Recognition of a nucleotidyl transferase domain by a nanobody

A surface that mixes carboxylates with aromatic and aliphatic side chains poses two problems for a binder, which must cover the nonpolar groups while leaving the charged ones either solvated or paired. The target here, a polymerase nucleotidyl transferase domain-containing protein from Hyphomicrobiales, presented such a surface to a nanobody of 123 residues. All structures and binding effects described were computed, not observed.

Target sequence: MNVRPNHGVFAHENAALDAVVARLRDALDPREIWLFGSRARGESRADSDFDLLVVAKRGGVFGSDDYEMVDAPLNGSGVGCDIVPCSAEDFEDGAALPTSFVSRILREGRKLYDAGSP

Starting nanobody: EVQLVESGGGLVQPGGSLRLSCAASGFTFPPFTMGWFRQAPGQEREFVALILVKYGYTDYSDSARGRFTISRDNAKNTVYLQMNSLKPEDTGVYFCAASSRLSHPNPRRYDYWGQGTQVTVSS

The two are predicted to dock like this:
Amino acid sequence: MNVRPNHGVFAHENAALDAVVARLRDALDPREIWLFGSRARGESRADSDFDLLVVAKRGGVFGSDDYEMVDAPLNGSGVGCDIVPCSAEDFEDGAALPTSFVSRILREGRKLYDAGSP
Amino acid sequence: EVQLVESGGGLVQPGGSLRLSCAASGFTFPPFTMGWFRQAPGQEREFVALILVKYGYTDYSDSARGRFTISRDNAKNTVYLQMNSLKPEDTGVYFCAASSRLSHPNPRRYDYWGQGTQVTVSS
């Protein structure tokens, strides 16, 4: 059975992921972007979605309920992504709880972008 | 109008089992997180279990872990709490809750609540 690779209009998976990160960065000015789910665990199929946590800066343009806003930058890319918005407060509260979903992402995920890194 | 309706509570002897259901309706979009909380008389509501509806990720309080299982039926917009090896300290009103936010055990992060169903574990 053939699967369709999830790289949309881009040449391959890494190019798609880089482009997605760039679109999210430019549109949303996030604090951090994390990959989680099957792709972060190395258990994905070629057609698997990218599961992304997009963490807002304090006072930033989006909060934890802004699902449409965080998805809009990917319009037209053809790349299957599940974007989870997260305010700075919710991210920090989650990180303080060892069994939270945020803590699982911090443990098992891969950071793709950090506004505070040189 | 959003509604969460719990059912399945009752009286059971120690060591027994109960299965709670929470039927969700009236959401424009499915909630991101659903959870179970409980409240004994004179106590604050305490976290029992949560599930991220889309991802199937679950988390449990220390007292529930190993004995309780949260699960979902997305076709029916229903979340279940299977409670095994029940103890008298599990007695209380069990509330279903829902949130649009990431999973969190803090009840203040849940925007929608059911009316609760009584669970009594007694000899």

Residues are numbered sequentially along each chain, not by an antibody scheme. In the starting model, CDR1 met target Tyr67 and Val84, CDR2 reached Phe36, Asp82 and the stretch from Thr99 to Arg104, and CDR3 touched both nonpolar and acidic residues. Each step made one mutation in the parent sequence, meaning the best design up to that point.

The first step, Y55R, replaced a CDR2 tyrosine that rested against target Phe36. Predicted binding went down sharply, and the parent sequence was kept. The variant could not be placed reliably on the target, so its contacts were unknown. A charged group was probably a poor substitute for a ring beside a nonpolar partner.

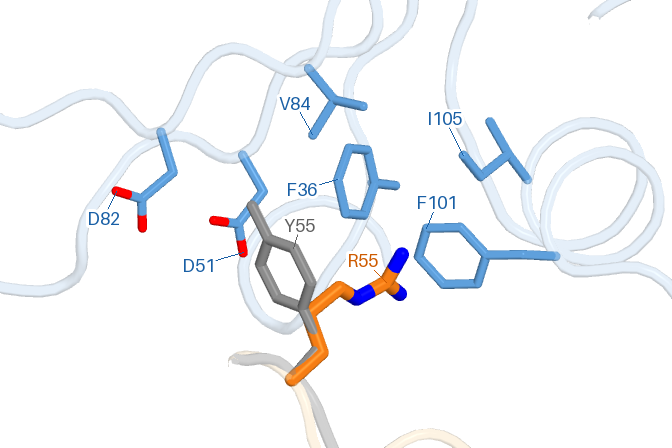
Y55R laid onto the parent's pose near target Phe36, Asp82, Val84 and Phe101, with the old side chain gray, the new one orange and target residues blue. Dashes in these pictures mark polar contacts in a single prediction; the text counts only contacts that most of the models share.

Y57F removed the hydroxyl from a CDR2 tyrosine that hydrogen-bonded to the backbone of target Thr99 and lay against target Ser100, Phe101 and Arg104. With this mutation, binding was predicted to be far better, and the variant became the parent sequence. Phe57 lost the hydrogen bond but kept the packing. The bond may not have repaid the cost of stripping water from the hydroxyl.

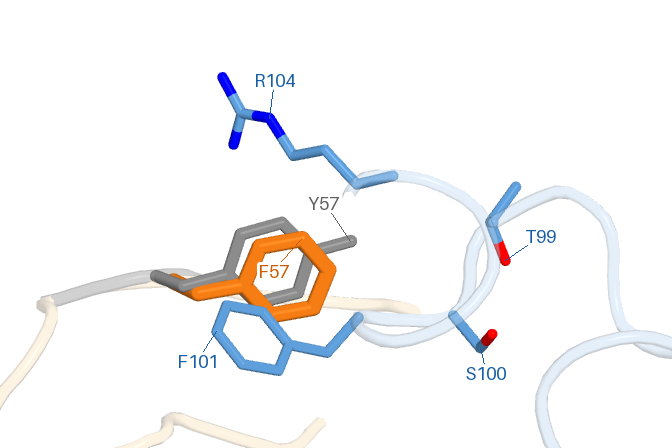
Y57F with target Thr99, Ser100, Phe101 and Arg104.

R101N shortened and neutralized a CDR3 arginine that leaned on target Ser64. The variant was expected to lose much affinity and was set aside. Asn101 touched target Asp65 and Tyr67, but other contacts disappeared: binder Tyr55 with target Val84, the backbone hydrogen bond of binder Ser100 with Tyr67, and the salt bridge of binder Arg109 with Asp93. The disturbance apparently spread beyond the mutated residue.

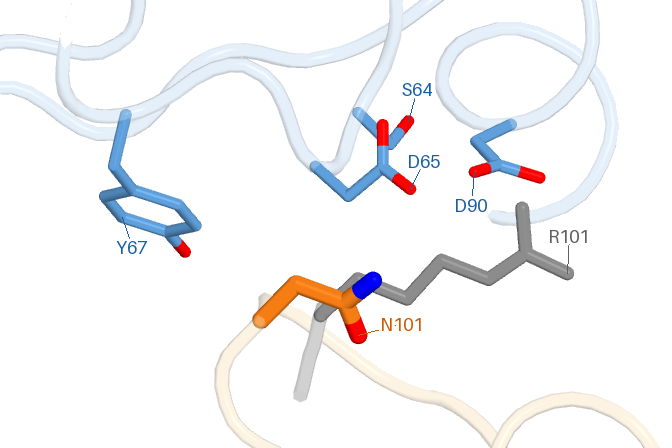
R101N with target Ser64, Asp65, Tyr67 and Asp90.

In CDR1, F32I put a branched aliphatic chain in place of the ring that contacted target Tyr67 and Val84. It was computed to be unfavorable for binding and was not kept. Ile32 reached the same partners, but perhaps covered them less fully than a broad, flat ring.

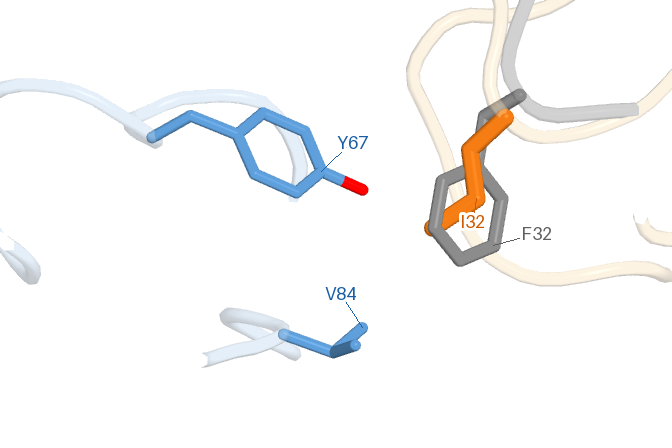
F32I beside target Tyr67 and Val84.

F32Q offered an amide to the same target pair, Tyr67 and Val84. The predicted advantage lay with the parent sequence by a wide margin. Gln32 touched Tyr67 and hydrogen-bonded to it, but no longer reached Val84. The new bond seemed a poor exchange for nonpolar contact.

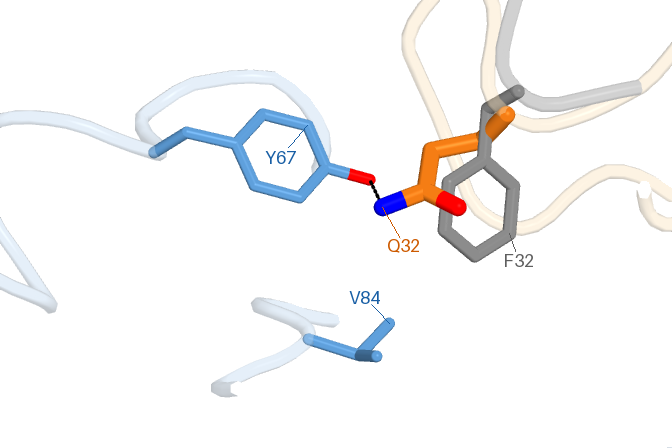
F32Q beside target Tyr67 and Val84.

D59T changed a CDR2 aspartate that sat against target Thr99 and hydrogen-bonded to it. Modelled binding fell steeply, and Asp59 stayed. Thr59 formed hydrogen bonds to both the side chain and the backbone of Thr99, so the contacts did not explain the loss. The charge or shape of the carboxylate may have mattered.

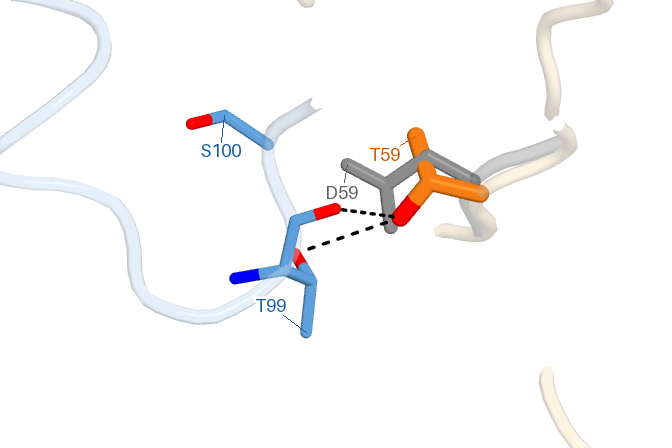
D59T with target Thr99 and Ser100.

F57Q exchanged the ring lying on target Ser100, Phe101 and Arg104 for a flexible polar chain. With glutamine there, binding was expected to be far poorer, and Phe57 was retained. No dependable arrangement of the complex emerged. The order of phenylalanine over both tyrosine and glutamine suggested that this patch preferred a wholly nonpolar ring.

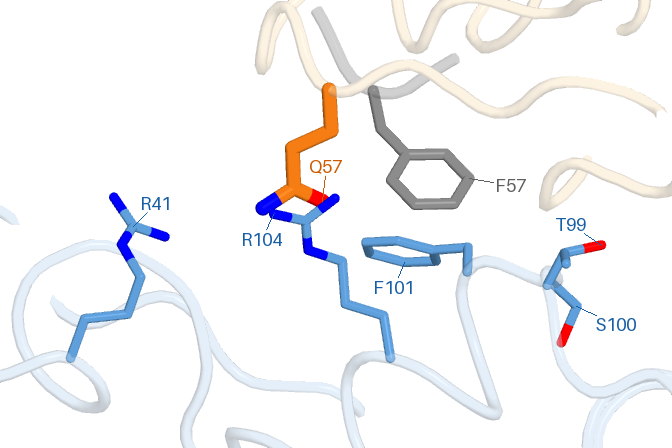
F57Q with target Arg41, Thr99, Ser100, Phe101 and Arg104.

K54R altered the CDR2 lysine that lay against target Asp82 in a salt bridge. The variant was predicted to keep about the same affinity, and the parent sequence stood. Arg54 reproduced both the packing and the salt bridge, suggesting that either long cation could serve this carboxylate.

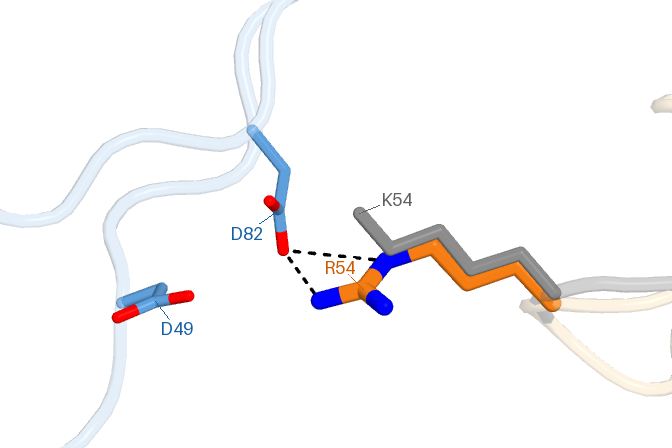
K54R near target Asp49 and Asp82.

D59K reversed the charge of the binder residue hydrogen-bonded to target Thr99. The mutation was computed to be highly unfavorable for binding and was dropped. The model gave no trustworthy binding geometry. Lysine, longer than aspartate and unable to accept a hydrogen bond when protonated, probably could not reproduce its fit.

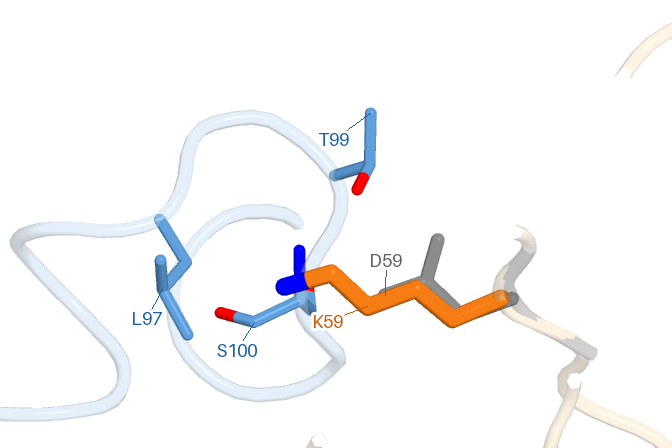
D59K laid onto the parent's pose, with target Leu97, Thr99 and Ser100.

L52F enlarged a CDR2 leucine in contact with target Phe101. In predicted binding, the parent sequence held a large advantage. The variant's position on the target was uncertain, leaving the cause open. One possibility was that a rigid ring did not fit the space that leucine occupied.

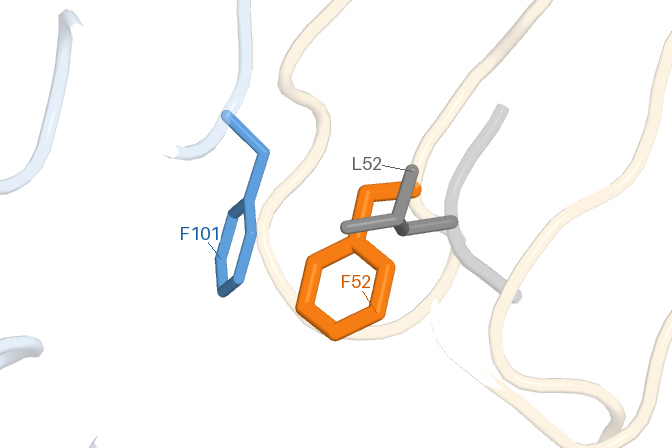
L52F beside target Phe101.

R101F put an aromatic ring in place of the CDR3 arginine next to target Ser64. Predicted binding dropped greatly, and arginine was kept. The ring touched target Ser64 and Asp65, but binder Ser100 lost its backbone hydrogen bond to target Tyr67, and binder Arg109 its bridge to Asp93. Asparagine had caused these losses too, so bulk apparently could not stand in for a flexible cation.

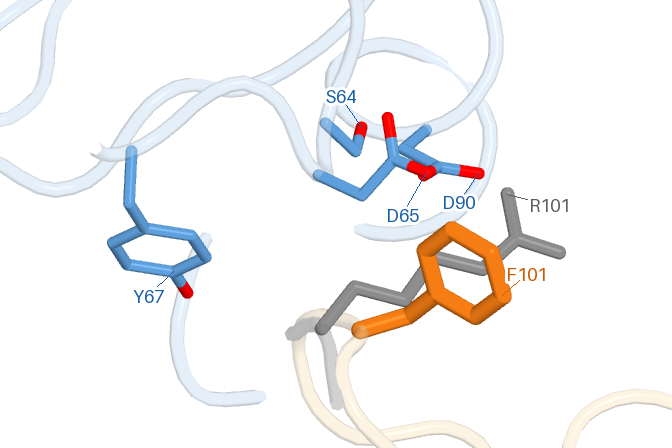
R101F with target Ser64, Asp65, Tyr67 and Asp90.

S103V changed a CDR3 serine that had no persistent contact with the target. With valine, binding was predicted to be better, and the mutation was carried forward. Val103 only grazed target Asp90, while binder Arg101 gained contact with Asp65 and binder Arg109 lost its bridge to Asp93. So little direct contact suggested an indirect benefit, perhaps from the β-branched residue restricting the loop.

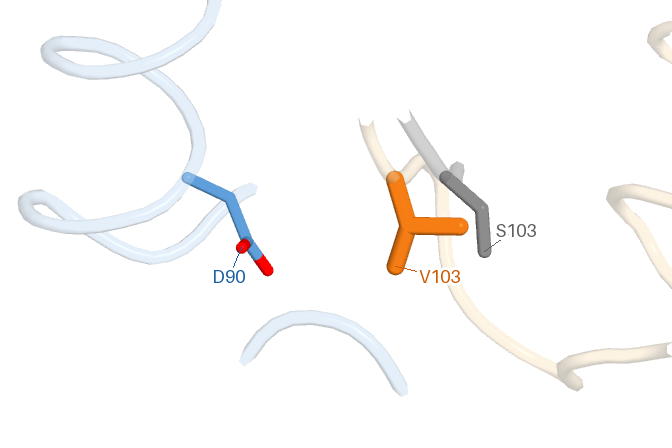
S103V near target Asp90.

Y55W enlarged the CDR2 ring, which in this parent sequence contacted target Phe36, Val84 and Phe101. The variant was expected to lose a great deal of affinity and was discarded. Trp55 lay against target Asp82, Ile83 and Val84, away from both phenylalanines, and binder His104 lost contact with target Asp93 and Gly94. The indole was probably too large to sit where tyrosine had.

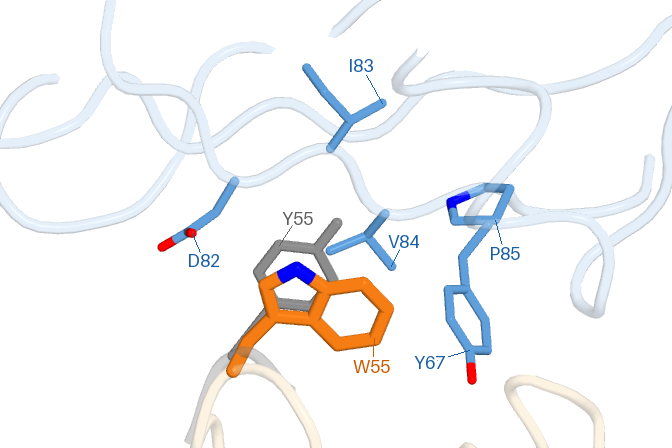
Y55W with the parent laid onto the variant's pose, near target Tyr67, Asp82, Ile83, Val84 and Pro85.

R109Q neutralized the CDR3 arginine that formed a salt bridge with target Asp90. It was modelled as unfavorable for binding, and Arg109 remained. Gln109 hydrogen-bonded to Asp90, and binder Arg101 took up a salt bridge with that carboxylate. Together they apparently fell short of the original ion pair.

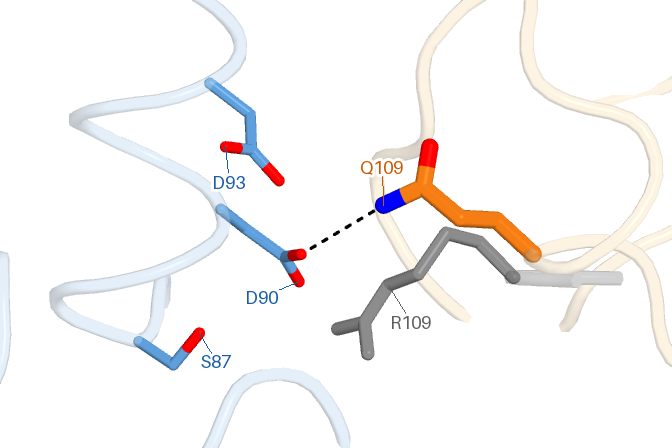
R109Q with target Ser87, Asp90 and Asp93.

R101K substituted lysine for the arginine now resting on target Ser64 and Asp65. The predicted result was roughly a tie, which left the parent sequence in place. Lys101 kept both contacts, implying that length and positive charge mattered more than the guanidinium group itself.

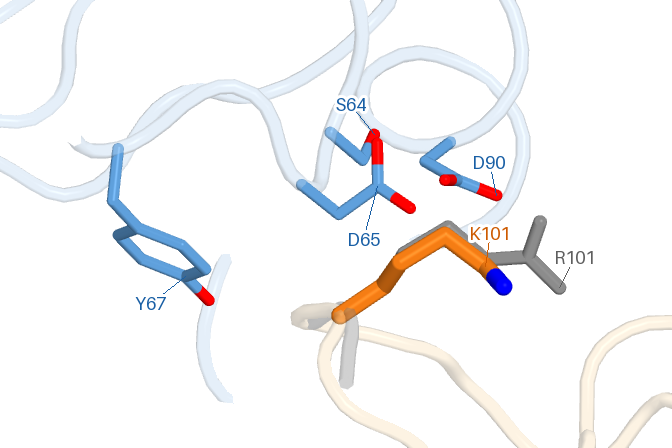
R101K with target Ser64, Asp65, Tyr67 and Asp90.

R101N was then made in the parent carrying Val103, where the arginine touched both target Ser64 and Asp65. Computed binding again went down sharply, and the mutation was not adopted. Asn101 touched only Asp65, and the backbone hydrogen bond between binder Ser100 and target Tyr67 was lost. That loss accompanied every neutral replacement here, suggesting that a long cation helped hold the loop in position.

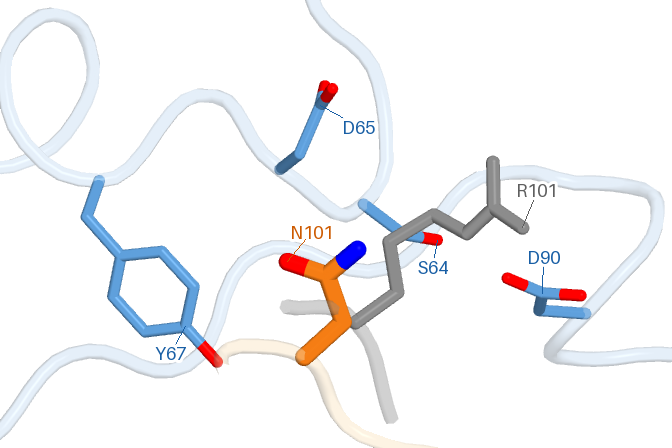
R101N near target Ser64, Asp65, Tyr67 and Asp90.

P105S replaced a CDR3 proline that sat on target Leu97. With this mutation, binding was expected to be better, and the variant became the parent sequence. Ser105 scarcely reached Leu97. Binder His104 gained contact with target Ser100, giving up its contacts with Asp93 and Gly94 and a hydrogen bond to the backbone of Asp90. Releasing the proline's constraint may have let the loop settle differently, although the contacts alone did not account for the gain.

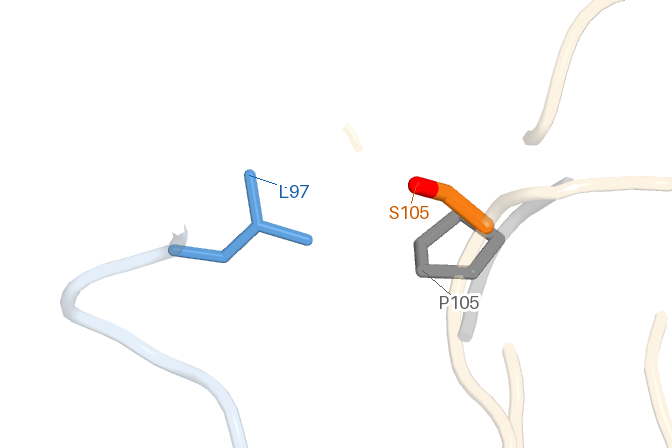
P105S beside target Leu97.

D59P introduced proline where the binder's aspartate touched and hydrogen-bonded to target Thr99. The variant was predicted to lose much of its affinity and was not kept. Pro59 made only glancing contact with Thr99 and no hydrogen bond. Like threonine and lysine it lacked the carboxylate, and it may also have strained the backbone.

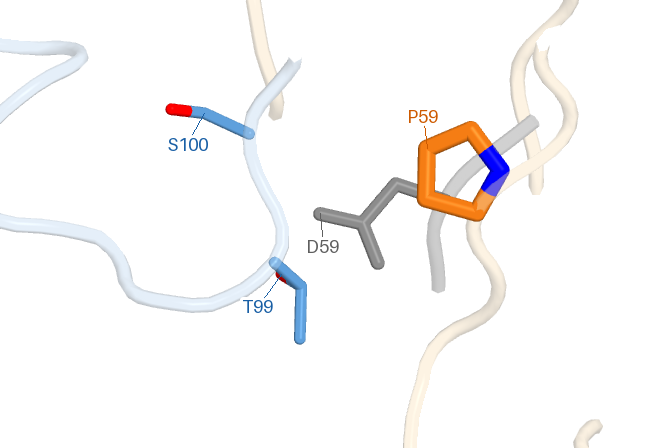
D59P with target Thr99 and Ser100.

The best design overall carried Y57F, S103V and P105S. Its predicted binding was far better than that of the starting nanobody, and its interface was modelled with confidence.

Final nanobody: EVQLVESGGGLVQPGGSLRLSCAASGFTFPPFTMGWFRQAPGQEREFVALILVKYGFTDYSDSARGRFTISRDNAKNTVYLQMNSLKPEDTGVYFCAASSRLVHSNPRRYDYWGQGTQVTVSS

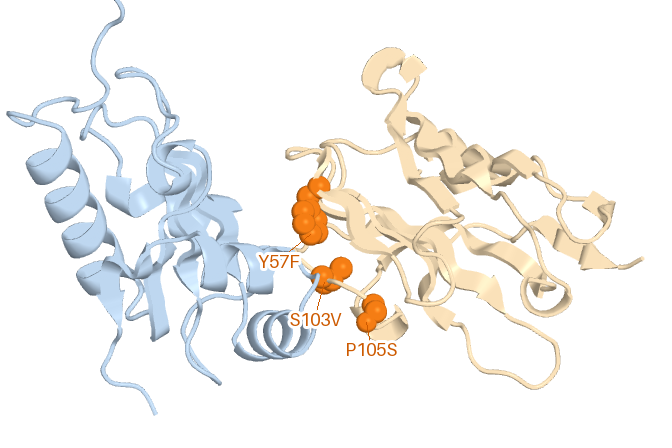
The whole final complex, with the target pale blue, the binder pale orange and the side chains that differ from the start as orange spheres.

The predictions favored a binder with closely fitted hydrophobic side chains: Phe32 on target Tyr67 and Val84, Leu52 on target Phe101, Tyr55 against target Phe36, Val84 and Phe101, and Phe57 on target Ser100, Phe101 and Arg104. Binder Leu102, against target Val84, Phe101 and Val102, and His104, against target Leu97 and Ser100, also belonged to the interface but were never varied. Around this core, the predictions favored lysine or arginine at binder position 54 for target Asp82 and at 101 for Ser64 and Asp65, arginine at 109 for Asp90, and aspartate at 59 for Thr99. In CDR3 they preferred valine at 103 and serine at 105, although neither made much direct contact.

They weighed against larger side chains at binder positions 52 and 55, loss of the ring at 32, 55 or 57, neutral residues at 101 or 109, and every replacement tried for Asp59. An added hydrogen bond was no assurance of better predicted binding, which appeared to depend more on nonpolar fit and well-placed charge.